Scientist: A tryptophan sits among the strands of this site, with an acidic loop nearby. The target is a YwqJ-like deaminase from Actinomycetes: MAAPRMLPLTAGALLVNGTVHTHTSVRGDLAPNLHPVIRRFLDELPSGQRERFAGWCAEVVLLSDRLYEAEADGGSISPTQARSLLWGANVWVTRIREEGDPRDEEQQPPCRSCAALLDWLGVEGLA

The starting binder is a nanobody: QLQLQESGPGLVKPSETLSLTCTVSGGSISERYVAWGWIRQPPGKGLEWIGHILHGRNPHYNPSLENRVTISVDTSKNQFSLKLSSVTAADTAVYYCARVNFLEKNGLHRGQGTLVTVSS

Here is the predicted structure of the unmutated complex.
């Protein structure tokens, strides 16, 4: 029996520092290994803003990957450095559904947790 | 082989409308999970995402451009376009059309770019 899916299947694009990065939402039982800055922010959200699968969204994985990539040259990224790296970036998330589904390829707005994270990092959605 | 080619006037007067067309060859503008968009780079500055459209959906725009932007698709010509109204010298830039495949790791393709100068 296949495990039920608790998160919508989506794909995201992040434009930051002149480069576009893409990633799908995470599927399966294993939570993504999120960068500590991201993980701590999400864990410290008030219960009213905390979504069960916030860390599995395409936009969260995209942001986490940018922080890990910044550490590839050495050092570690503080919350202040994370905000500096990502401030002013743009993100867009689209739904993935069966061909012919009217919701296929529609914009997926961020959940409350992801919205709080994006706002804190200064990452903007496209209108 | 996929190719994107910008076309349009290289000189636009202030307050007028900048108009560019991107012709797509070697691929279909109707492809699923592909956004067709416009990026620009002002002299000495970084790239700015102007907006994009997925075929059959409403376009989406960078809020910083204050709703001066229109992006549209002409499926019969396999083309998409940019109109940017009320231009000023700040809109002088190299303009690139772009294809972003949301399912591919390095899914960005862009054209060679075309310089548009806003000048009296």
């Amino acid at each position: 029996m296949a495990a039920p899916r608790m998160l919508p299947l989506t794909a995201g694009a992040l434009l930051v520092n002149g480069t576009v990065h893409t990633h799908t939402s995470v599927r399966g039982d294993l939570a993504p290994n999120l960068h500590p800055v991201i993980r701590r922010f999400l864990d410290e959200l008030p219960s009213g803003q905390r979504e069960r699968f916030a860390g599995w969204c395409a936009e969260v994985v995209l942001l986490s990957d940018r922080l890990y990539e910044a550490e590839a040259d050495g050092g570690s990224i503080s919350p202040t450095q994370a905000r500096s790296l990502l401030w002013g970036a743009n993100v867009w998330v689209t739904r993935i559904r069966e061909e012919g589904d009217p919701r296929d390829e529609e914009q997926q707005p961020p959940c409350r947790s992801c919205a709080a994270l994006l706002d804190w990092l200064g990452v903007e959605g496209l209108a | 082989q996929l190719q994107l080619q910008e076309s349009g006037p290289g000189l636009v007067k202030p307050s007028e409308t900048l108009s560019l067309t991107c012709t797509v060859s070697g691929g279909s503008i109707s492809e699923r999970y592909v956004a067709w968009g416009w990026i620009r780079q002002p002299p000495g500055k970084g790239l700015e995402w102007i907006g994009h459209i997925l075929h059959g959906r409403n376009p989406h725009y960078n809020p910083s451009l204050e709703n001066r932007v229109t992006i549209s698709v002409d499926t019969s010509k396999n083309q998409f376009s940019l109109k940017l109204s009320s231009v000023t010298a700040a809109d002088t830039a190299v303009y690139y059309c772009a294809r972003v495949n949301f399912l591919e790791k390095n899914g960005l393709h862009r054209g060679q770019g075309t310089l548009v100068t806003v000048s009296s």

Colleague: Every structure and binding effect here comes from computation, not experiment. Numbering runs sequentially along each chain, without an antibody scheme.

Scientist: The binder's L54, in CDR2, rests against target E105. Does L54F retain less affinity than the start?

Colleague: No, it is predicted to retain about the same, so leucine stays. The ring also reaches target T94, and binder R57 gains a salt bridge to E105, without evident benefit.

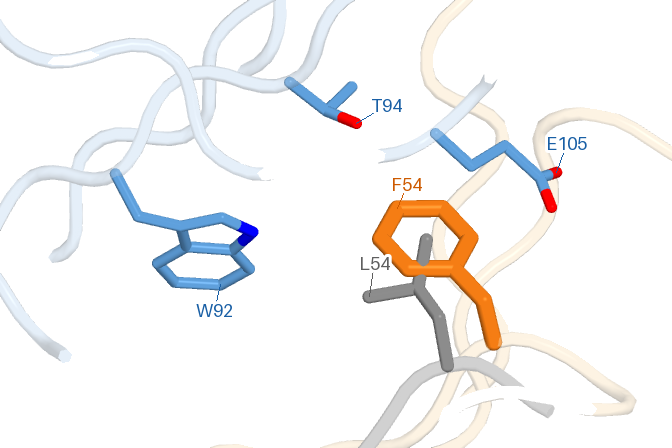
L54F, with the old side chain gray, the new one orange, and target W92, T94 and E105 blue. The close-ups each come from a single predicted structure, whose polar contacts are dashed; the text follows the consensus of the predictions, so the two can differ.

Scientist: Binder Y33, in CDR1, lies against target I96, D104 and E105, hydrogen-bonding to the latter two and the R97 backbone. Does Y33D gain or lose affinity?

Colleague: It loses a great deal of predicted affinity, and no reliable pose emerges. Aspartate probably sacrifices the ring's packing while bringing negative charge to an acidic loop.

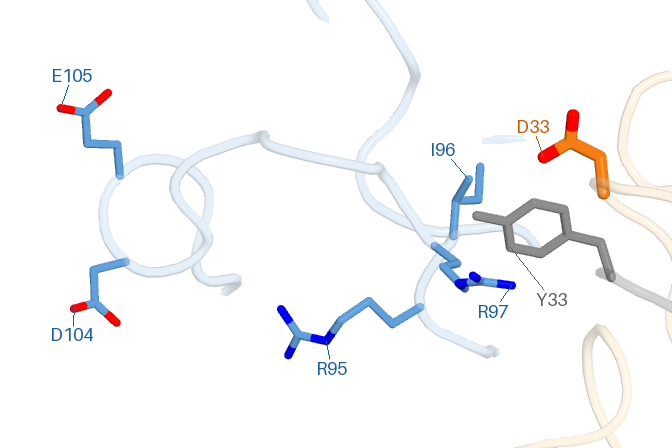
Y33D beside target I96, R97, D104 and E105.

Scientist: Binder R32 forms a salt bridge with target D104, touches E99 and hydrogen-bonds to the R97 backbone. Does R32N enhance binding?

Colleague: No, it sharply reduces predicted binding and leaves the placement uncertain. Asparagine presumably lacks the necessary reach and charge.

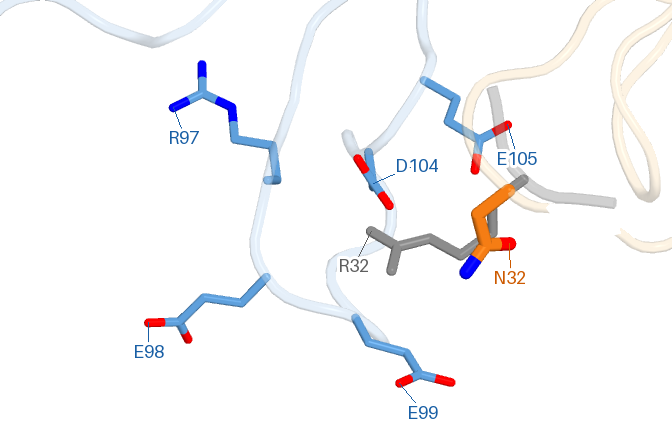
R32N beside target R97, E99 and D104.

Scientist: Back at the binder leucine touching target E105, how does L54T change binding?

Colleague: It leaves modelled binding about as is, and isn't kept. Threonine only grazes E105. Binder H52 gains a hydrogen bond to target W92 while binder Y33 loses some acidic-loop contacts, perhaps an even trade.

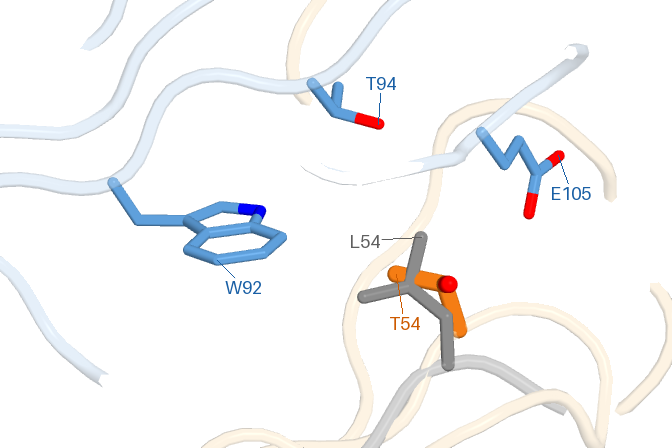
L54T beside target W92, T94 and E105.

Scientist: Binder L103, in CDR3, just brushes target A11, T24 and I96. Does L103Y hold on more tightly?

Colleague: Seemingly not; its predicted grip loosens greatly, with no dependable pose. Leucine's faint contacts don't explain so large a loss.

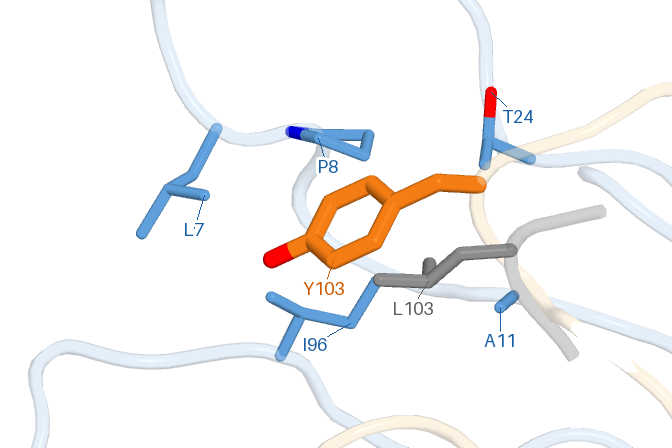
L103Y beside target A11, T24 and I96.

Scientist: Binder H55, in CDR2, has no lasting target contact. Would H55S bind less well than the incumbent, still our starting design?

Colleague: No, it is predicted to bind better, and becomes the incumbent. Serine hydrogen-bonds to target E105, which also gains a salt bridge from binder R57. A smaller residue may let CDR2 settle against the acidic loop.

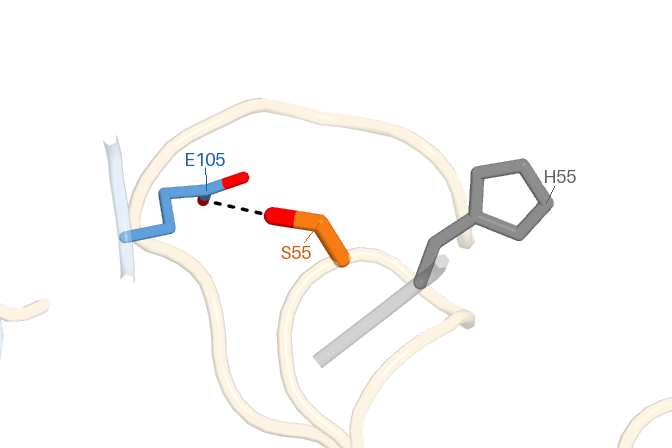
H55S beside target E105.

Scientist: In this incumbent, binder H60 leans on target W92. Does H60F retain less affinity?

Colleague: Yes, it is expected to retain less, so histidine stays. Phenylalanine meets target Q107 and A127 instead, while binder W49 picks up W92. That rearrangement may suit the tryptophan less well.

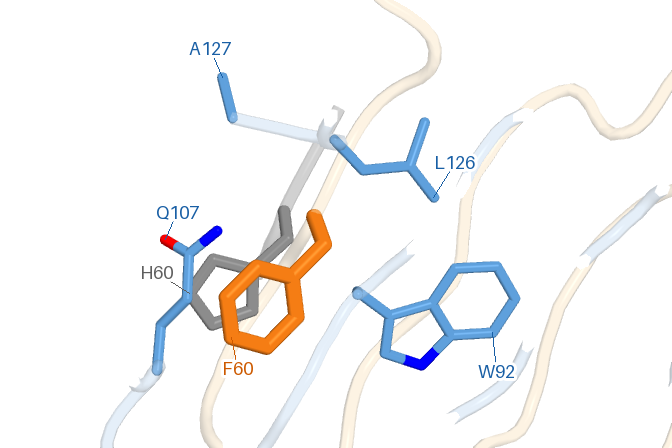
H60F beside target W92, Q107, L126 and A127.

Scientist: Return to binder L103, skimming target A11, T24 and I96. Does L103F gain or lose affinity?

Colleague: Neither; computed affinity is about unchanged, and leucine stays. Phenylalanine sits more fully against T24 and I96. Since a ring fits, tyrosine's hydroxyl may be the trouble, though that step starts from a different incumbent.

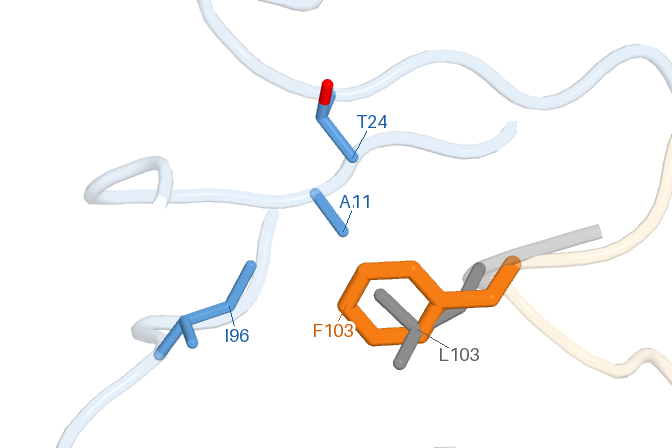
L103F beside target A11, T24 and I96.

Scientist: Binder F102, in CDR3, covers target A11, G12, A13, W92 and T94. Does F102T enhance binding?

Colleague: No, predicted binding falls steeply. Threonine only skims target A11, G12 and T22 through T24, and is probably too small and polar for this largely nonpolar patch. New contacts elsewhere, including a salt bridge from binder K105 to target D65, don't compensate.

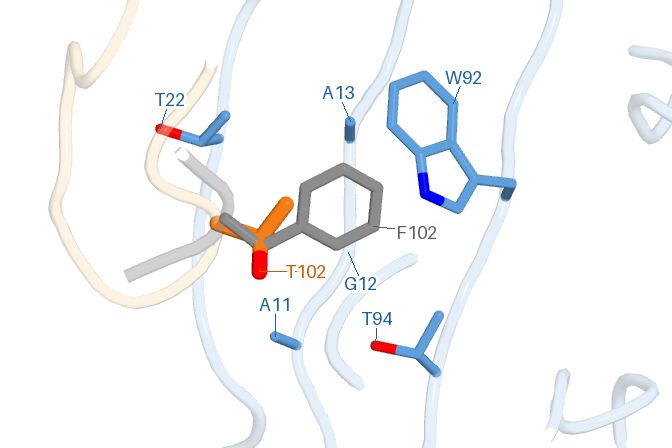
F102T beside target A11, G12, A13, W92 and T94.

Scientist: Binder Y33 still engages target I96, R97, D104 and E105. How does Y33T change binding?

Colleague: It severely erodes modelled binding, leaving no trustworthy pose. Threonine is neutral, so repulsion is unlikely to be the whole story with aspartate; the position seems to need a large side chain.

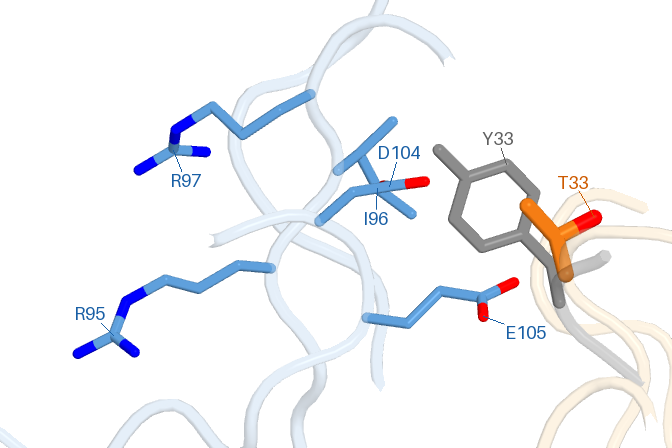
Y33T beside target I96, R97, D104 and E105.

Scientist: Binder R57, in CDR2, now has its salt bridge to target E105. Does R57G hold on more tightly?

Colleague: Seemingly not; the computed grip loosens. Glycine makes no stable contact, and the lost charge pair probably outweighs new backbone hydrogen bonds from binder N106 and G107 to target T22.

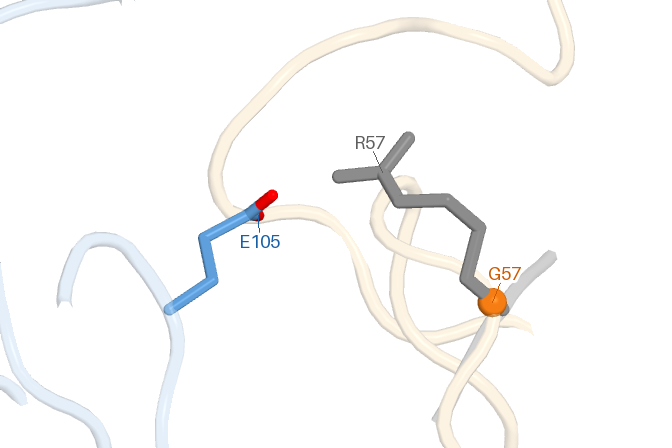
R57G beside target E105.

Scientist: Would Y33R, replacing the binder tyrosine against target I96, R97, D104 and E105, bind less well than the incumbent?

Colleague: Yes, less well by prediction, though the drop is smaller than with aspartate or threonine. Arginine keeps the I96 contact and backbone hydrogen bonds, and forms salt bridges with D104 and E105. Apparently charge cannot fully replace the ring's fit.

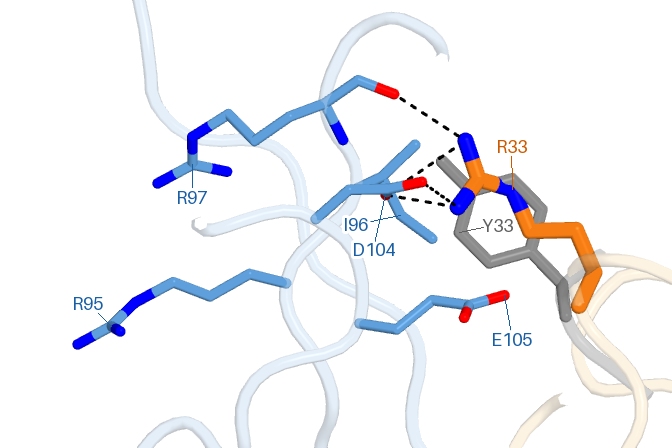
Y33R beside target I96, R97, D104 and E105.

Scientist: Binder R32 still pairs with target D104 and touches R97 and E99. Does R32Q retain less affinity?

Colleague: Yes, far less in the prediction, with no settled pose. Glutamine is longer than asparagine and can donate hydrogen bonds, but that seems no substitute for arginine's charged tip.

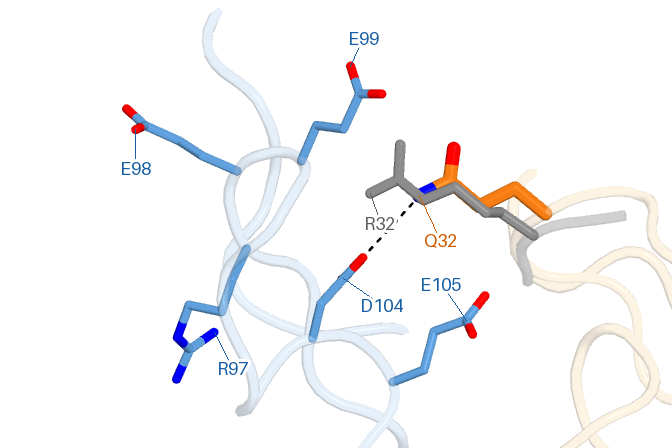
R32Q beside target R97, E99 and D104.

Scientist: And R32E, at that same partner of target D104: does it gain or lose affinity?

Colleague: It loses heavily in predicted affinity, again without a credible placement. Glutamate removes the salt bridge and is probably repelled by the acidic loop.

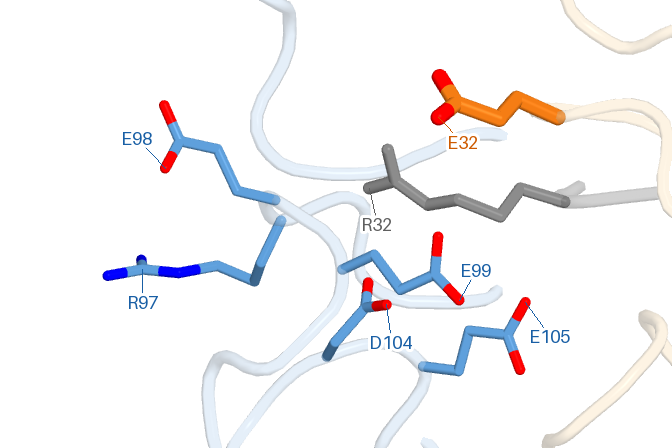
R32E beside target R97, E99 and D104.

Scientist: The incumbent's S55 hydrogen-bonds to target E105. Does S55G enhance binding?

Colleague: Yes, it enhances predicted binding and becomes the incumbent. Glycine hardly meets E105, but binder H52 gains a hydrogen bond to target W92, binder L54 reaches target T94, and binder R57 hydrogen-bonds to the target's D104 backbone. Serine's own bond thus looks dispensable; extra room or backbone freedom may help its neighbours fit.

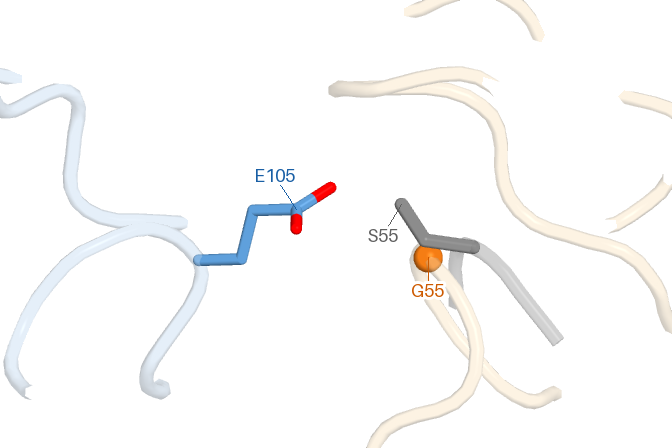
S55G beside target E105.

Scientist: Binder F102 still spans target A11, G12, A13, W92 and T94. How does F102L change binding?

Colleague: It leaves computed binding much as is, so phenylalanine stays. Leucine touches only A11 and T94. Elsewhere, binder N62 gains a hydrogen bond to target N90, while binder R57 and H60 lose contacts with target D104 and A127, respectively. Given threonine's result, hydrophobic bulk seems to matter more than aromaticity.

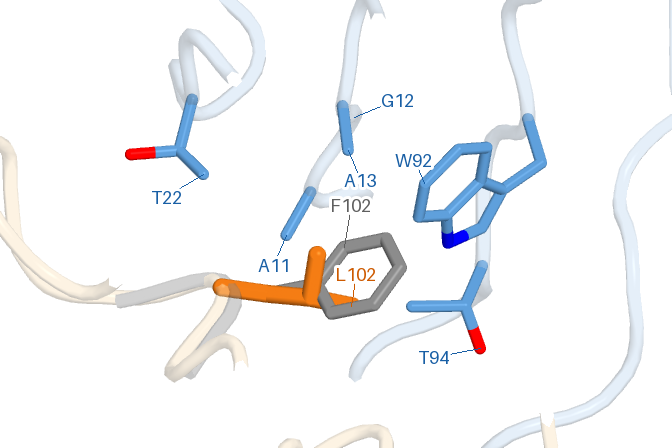
F102L beside target A11, G12, A13, W92 and T94.

Scientist: Which design comes out best overall?

Colleague: The one with a single net substitution, H55G, reached through serine. It is predicted to bind far better than the start, with moderate confidence in the modelled interface. Its sequence is: QLQLQESGPGLVKPSETLSLTCTVSGGSISERYVAWGWIRQPPGKGLEWIGHILGGRNPHYNPSLENRVTISVDTSKNQFSLKLSSVTAADTAVYYCARVNFLEKNGLHRGQGTLVTVSS

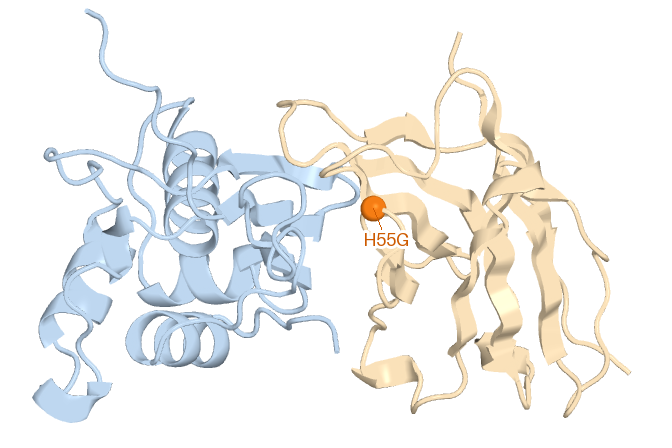
The final complex, with the target pale blue, the binder pale orange and the changed position, H55G, marked by orange spheres.

Scientist: So what does this target want from a binder?

Colleague: The predictions favor arginine at binder position 32 and tyrosine at 33, set against the target's acidic loop, with binder R57 pairing with target E105. They favor a sizeable hydrophobic residue at binder 102, phenylalanine or leucine, over the strands around target A11 and T94, and histidine over phenylalanine at binder 60, beside target W92. Binder 55 does best small, with glycine ahead of serine, apparently to its neighbours' benefit. Binder 54 tolerates phenylalanine or threonine, and 103 tolerates phenylalanine, without gain.

On the binder, the predictions argue against neutral or acidic replacements at 32, short side chains or even arginine at 33, removing the side chain at 57, a small polar residue at 102, and tyrosine at 103.